# Mutating a minibinder against an RHS repeat protein

The target is an RHS repeat domain-containing protein from *Chthonomonas calidirosea*.

Target sequence: METRPNGVSISRTYDADNHLLSVVSKTSANTTLASFSYVYDVDGRRTSVAEADGSLVSYSYDGAGRLVAESRTGSNSYSISYTLDGEGNRLSGTVNGFTTTFVYDAAGAVAT

Starting binder: SDYEPRIYDLGNNAILVIERSEMMDDLYSVQVVDEDGKSASAFVPGTEEEIEDMDFSVLLEQL

Every structure and outcome here comes from computational prediction, and none from an assay.

## Step 1: I15L/E19K/E22D/E35A

After I15L/E19K/E22D/E35A, the predicted interface is less stable than that of the starting binder, which remains the baseline. Binder L15 loses target V8, and binder K19 swaps a salt bridge with target R72 for one with E51. The shorter binder D22 still pairs with target R46, but loses L67 and brings its charge near E70. Lost packing and repulsion may both contribute.

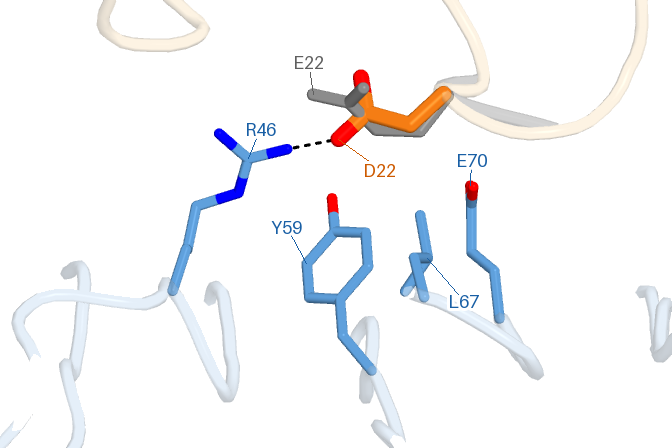
Binder E22D, with the old side chain in gray, the new in orange, and target R46, Y59, L67 and E70 in blue. Each close-up shows one of several predicted models, with close polar atoms joined by dashes; the text counts only contacts that most of the models share.

## Step 2: V17S/E22K

The model suggests that V17S/E22K leaves affinity about where it was, so the baseline stays. Binder S17, in strand 2, only grazes target F36, where valine had packed. Binder K22 forfeits the salt bridge to target R46 but keeps Y59, L67 and the backbone hydrogen bond to E70. That bridge appears dispensable here.

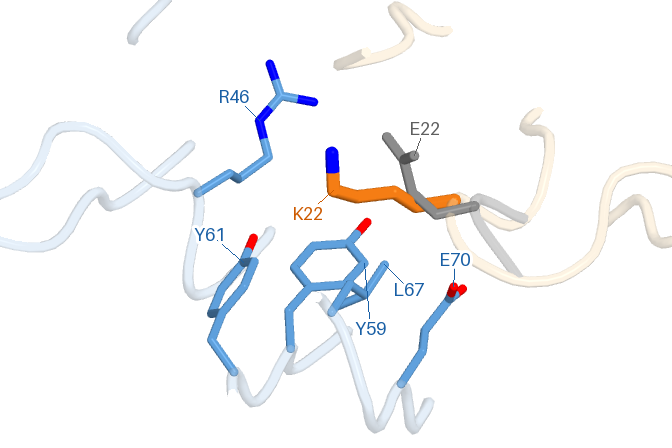
Binder E22K beside target R46, Y59, L67 and E70.

## Step 3: E4D/M23L

With E4D/M23L, the binder is predicted to bind about as strongly as the baseline, and neither mutation is kept. Binder D4 loses target R12 and L20. Binder L23, in the loop between strands 2 and 3, occupies methionine's largely nonpolar pocket, lined by target L67, V68, A69, E70, I80 and Y82. It gives up target S81 and adds a backbone hydrogen bond to R90.

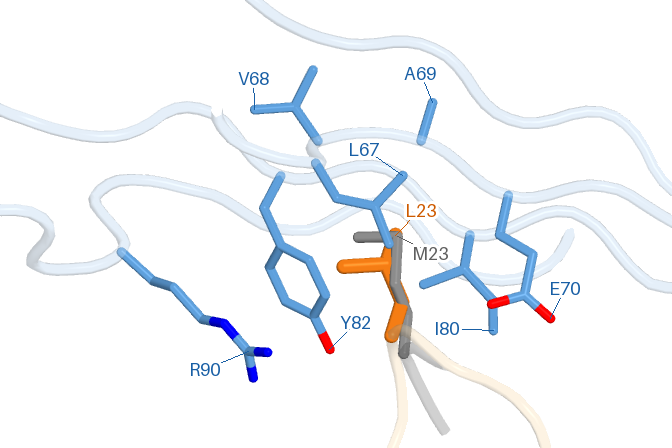
Binder M23L among target L67, A69, I80, Y82 and R90.

## Step 4: E4D/E19K

The E4D/E19K variant shows essentially unchanged predicted binding, and the baseline stands. Binder D4 moves its salt bridge from target R12 to R46. Binder position 19 lies near both E51 and R72 of the target, so either charge meets attraction and repulsion, which may explain why reversal is tolerated.

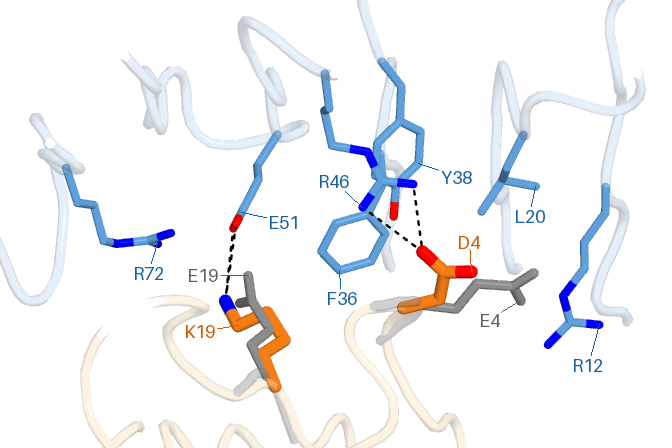
Binder E19K and E4D with target R12, F36, R46, E51 and R72.

## Step 5: I15L/M23D/S29A/A42F

The modelled interaction of the I15L/M23D/S29A/A42F variant with the target suffers greatly, and the variant is dropped. It cannot be placed reliably, so any explanation rests on the old contacts. Binder D23 would bury a charge in the nonpolar pocket, binder A29 lacks the hydroxyl that bonded to target N76, and binder F42 adds bulk near that same asparagine.

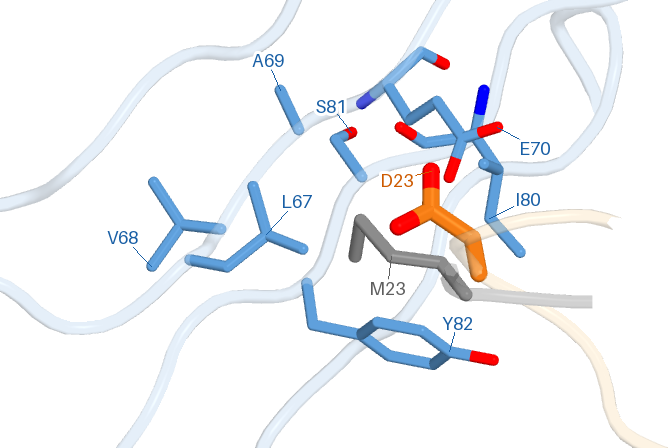
Binder M23D laid onto the earlier design's pose, among target L67, E70, I80 and Y82.

## Step 6: M23L/Q31K/V33I/E35D

After M23L/Q31K/V33I/E35D, the interface is predicted to be more stable, and this variant becomes the baseline. In strand 3, binder Q31 only brushed the target, whereas K31 forms salt bridges with target E51 and D53 and a hydrogen bond to S75, despite nearby R72. Binder L23 holds the pocket, I33 and D35 make only light contact, and D25 gains a salt bridge to target R90. Matching lysine to the acidic patch is the likeliest benefit, though no variant isolates it.

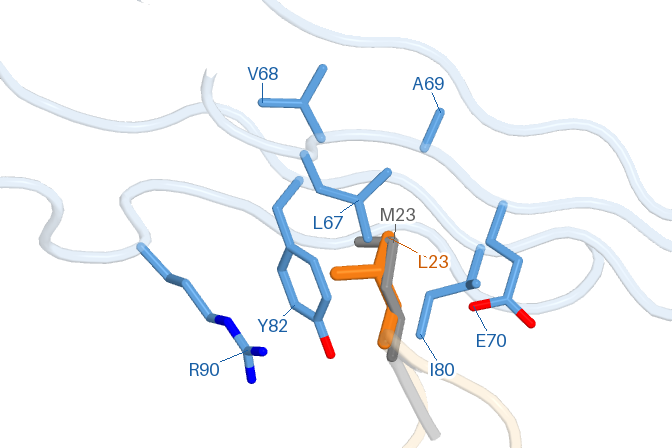
Binder M23L surrounded by target L67, E70, I80, Y82 and R90.

## Step 7: D9E/L23F

The model suggests that D9E/L23F leaves affinity far lower, so the baseline is retained. No dependable bound arrangement emerges. Binder D9 had contacted target N6 and V8, which a longer acid might disturb, and a rigid aromatic ring at binder position 23 may overfill the pocket.

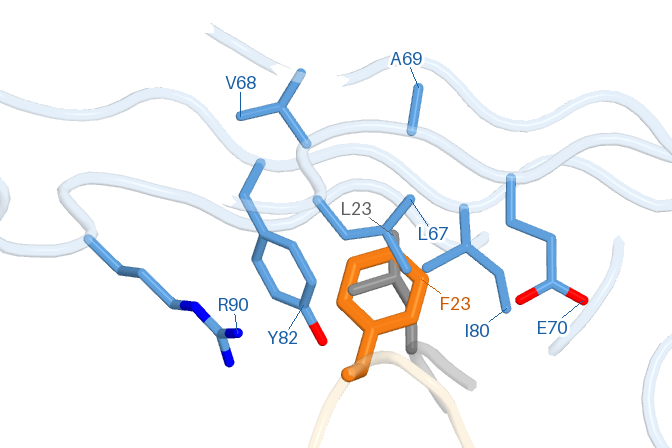
Binder L23F with target L67, A69, I80 and Y82.

## Step 8: L23F/M24A

With L23F/M24A, the binder is expected to bind far more weakly than the baseline and is discarded. Its placement is again uncertain. Alanine would trim away the contact between binder M24 and target I80, but the mutation shared with step 7 is L23F, strengthening the suspicion that phenylalanine does not fit.

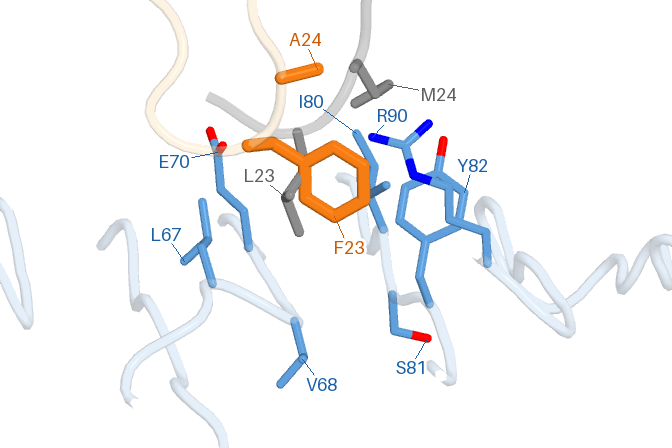
Binder L23F and M24A near target L67, I80, S81 and Y82.

## Step 9: P5Y/L23N/V30L/F43S

The P5Y/L23N/V30L/F43S variant shows much poorer predicted binding and is not kept. The model finds no convincing complex. Binder N23 is close to leucine in size, but its polar amide probably suits the pocket poorly. The variant also replaces binder P5, which rested on target V23 and F36, and binder F43, which lay against target N76 and Y78, so the cause may be shared.

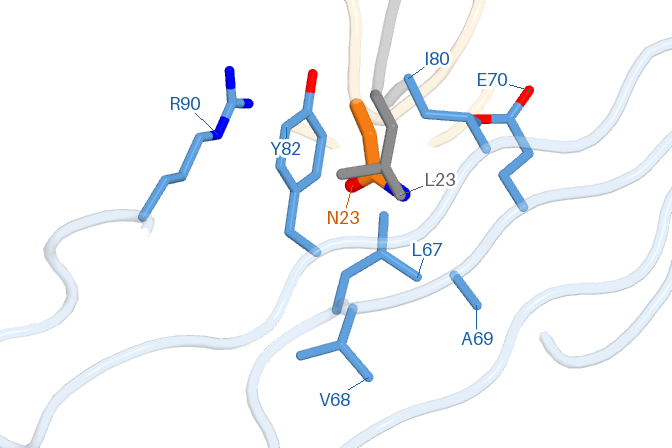
Binder L23N laid onto the earlier design's pose, with target L67, E70, I80 and Y82.

## Step 10: N13D/F43L

The computed interaction between the target and the N13D/F43L variant benefits, making this the new baseline. Binder loop residue D13 keeps target T27 and adds hydrogen bonds to the backbone and side chain of S28, both good donors for a carboxylate. In strand 4, binder L43 preserves packing against target N76 and Y78 and gains a backbone hydrogen bond to N76. Binder L27 also reaches target Y78, while binder D25 loses its salt bridge. Either mutation could account for the gain.

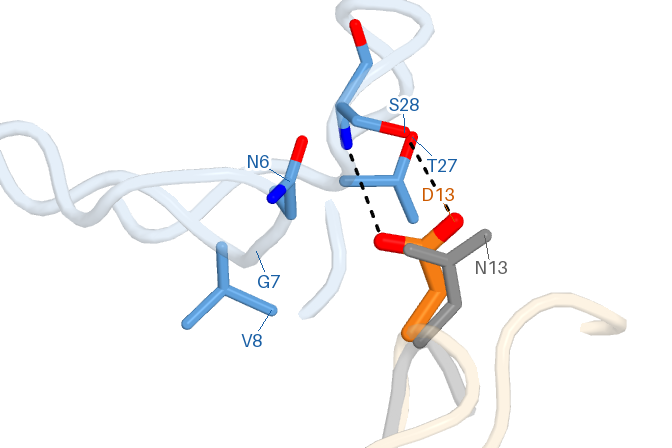
Binder N13D beside target V8, T27 and S28.

## Step 11: E4Q/L23V/S29T/L43F

After E4Q/L23V/S29T/L43F, the modelled interface is far less stable, and the baseline holds. Binder Q4 reduces the salt bridge with target R12 to a hydrogen bond, and the smaller binder V23 no longer reaches target V68. Binder T29 and F43 both lose hydrogen bonds to target N76. An underfilled pocket and a looser hold on that asparagine plausibly add up.

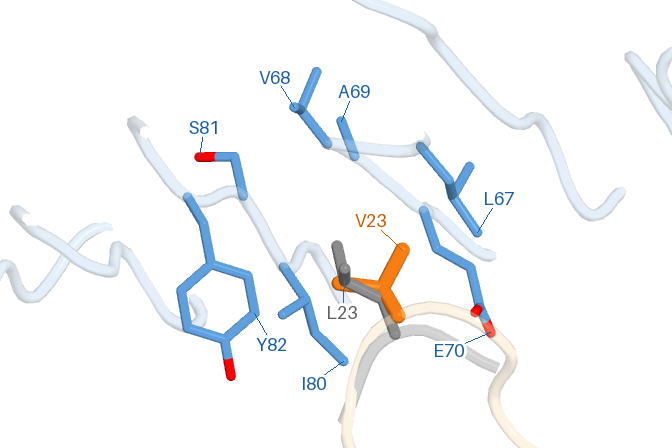
Binder L23V among target L67, V68, I80 and Y82.

## Step 12: P5A/I7R/D13Y/I33F

The model suggests that P5A/I7R/D13Y/I33F leaves affinity much lower, and the mutations are dropped. Binder A5 loses target V23 and F36. In strand 1, binder R7 finds no lasting partner where isoleucine met target I10 and S25. Binder Y13 gives up target T27 and S28. Binder F33 adds target A34, apparently too little to offset the lost packing and hydrogen bonds.

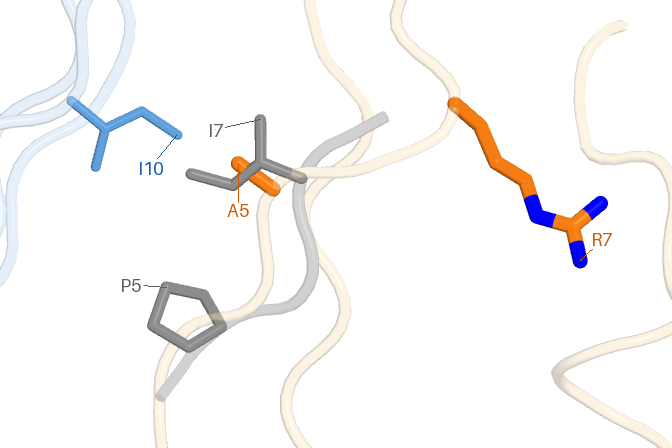
Binder I7R and P5A with target I10, the old binder laid onto the new pose.

## Step 13: Y28F/D34S

With Y28F/D34S, the binder is predicted to bind about as strongly as the baseline, which stays. Both positions are in binder strand 3. Before and after, residue 28 has no persistent target contact and residue 34 only skims target L33, consistent with the lack of effect.

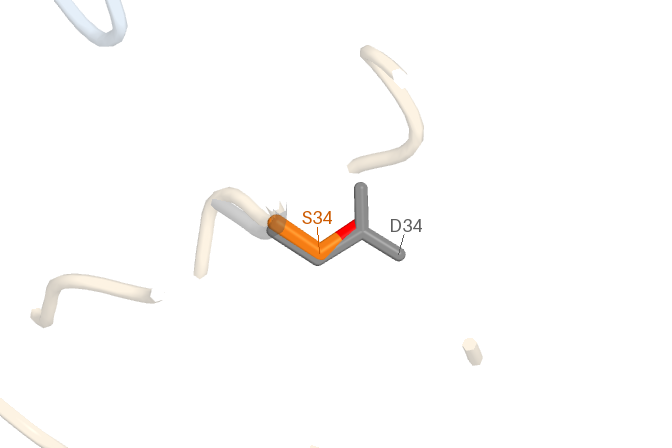
Binder D34S, with no target residue near enough to draw.

## Step 14: E4L/D13E/M24L/A42T

The E4L/D13E/M24L/A42T variant shows poorer predicted binding and is set aside. Binder E13 keeps the hydrogen bonds to target S28, and binder T42 keeps its backbone bond to target N76. The cost more likely comes from binder L4, which cannot pair with target R12, or binder L24, which loses target V95. Binder P5 and D9 also shed some packing.

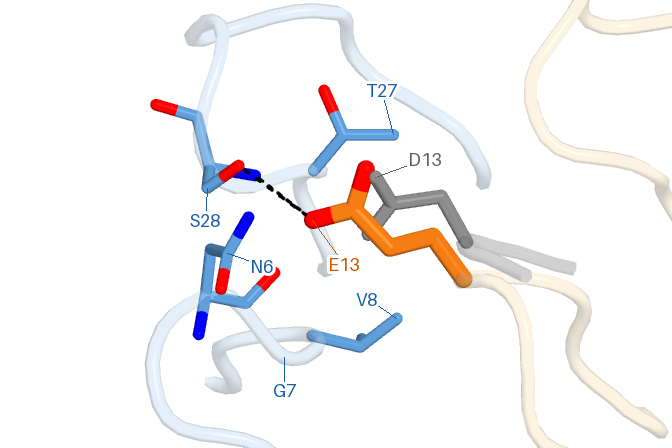
Binder D13E beside target V8, T27 and S28.

## Step 15: E4L/I15V/L23M/L43I

The predicted interaction of the E4L/I15V/L23M/L43I variant with the target suffers, leaving the baseline in place. Binder V15 and M23 retain their packing partners, but L4 again loses the bridge to target R12. Binder I43 loses target Y78 and the backbone bond to N76, perhaps because isoleucine branches closer to the main chain than leucine does.

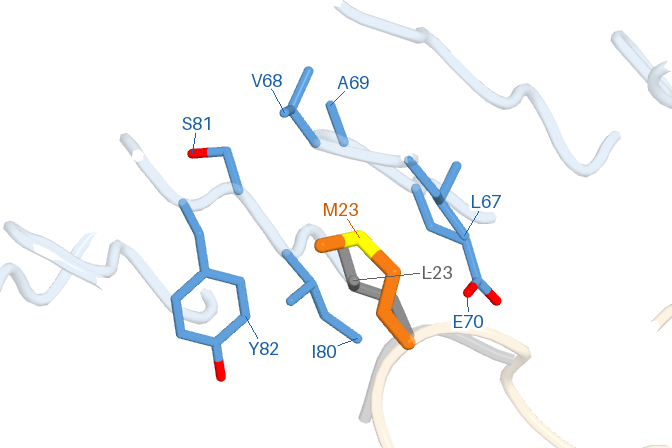
Binder L23M among target L67, V68, I80 and Y82.

## Step 16: S1D/E48L

After S1D/E48L, the computed interface is less stable, and neither mutation is kept. The binder's first residue and its helical position 48 make no sustained contact with the target in either form, so the contacts do not explain this result.

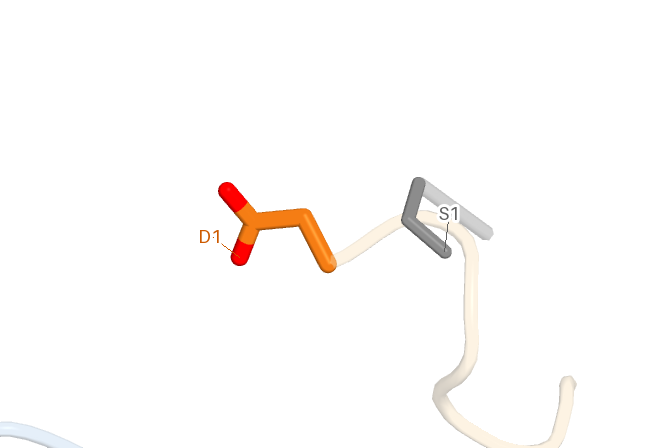
Binder S1D, with the old binder laid onto the new pose and no target residue close enough to show.

## Step 17: E4D/D13N/D34R/D35E

The model suggests that E4D/D13N/D34R/D35E leaves affinity roughly where it was, so the baseline remains. Binder D4 trades target R12 for R46. Binder N13 keeps the bond to the backbone of target S28 but loses the one to its side chain. Binder E35 settles against target T27, while binder R34 stays peripheral. A charge at binder position 13 seems unnecessary in this combination.

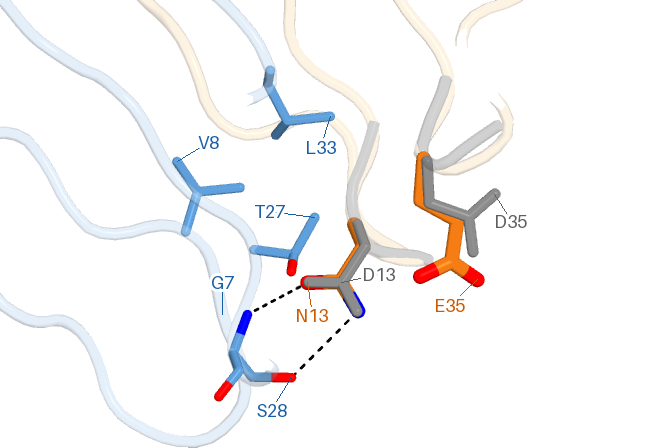
Binder D13N and D35E near target T27, S28 and L33.

## Step 18: L23D/A42F

With L23D/A42F, the binder is expected to bind far more weakly than the baseline and is rejected. As in step 5, which shares both new residues, no reliable complex is found. Burying binder D23 is the probable penalty, but crowding by binder F42 near target N76 cannot be excluded.

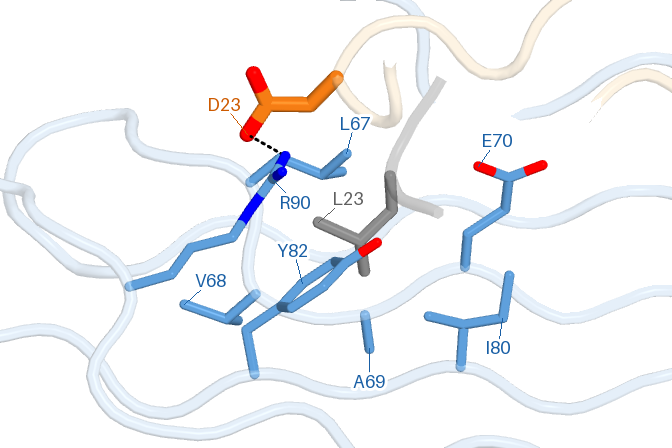
Binder L23D with target L67, E70, I80, Y82 and R90.

## The final design and what the target wants

The best design is the baseline from step 10. It carries N13D/M23L/Q31K/V33I/E35D/F43L and is predicted to bind far better than the starting binder.

Final binder: SDYEPRIYDLGNDAILVIERSELMDDLYSVKVIDDDGKSASALVPGTEEEIEDMDFSVLLEQL

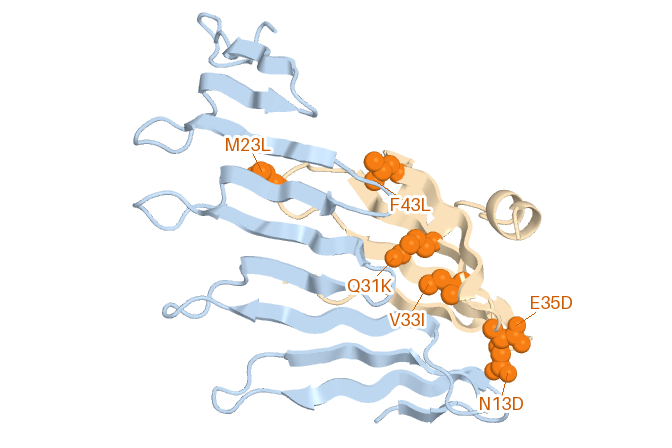
The whole final complex, with the target pale blue, the binder pale orange and side chains that differ from the start as orange spheres.

The predictions favor leucine or methionine at binder position 23, filling the pocket around target L67, I80 and Y82. Every variant with aspartate, asparagine, valine or phenylalanine there fares far worse, although each carries other mutations too.

Around that anchor, they favor binder lysine 31 facing target E51 and D53, a hydrogen bond acceptor such as binder aspartate 13 facing target S28, and binder serine 29 and leucine 43 holding target N76, with the leucine also against Y78. Nonpolar binder P5, I7 and I15 cover the target's strands and are best kept nonpolar. An acid at binder position 4, able to pair with a target arginine, also seems preferable. All these preferences are inferred from combined mutations.

Charge reversal appears tolerable at binder positions 19 and 22, as do the substitutions tried at 28 and 34. The predictions argue against putting a polar or ill-fitting side chain in the pocket, stripping the packing at binder positions 5 and 7, and giving up hydrogen bonds to target N76.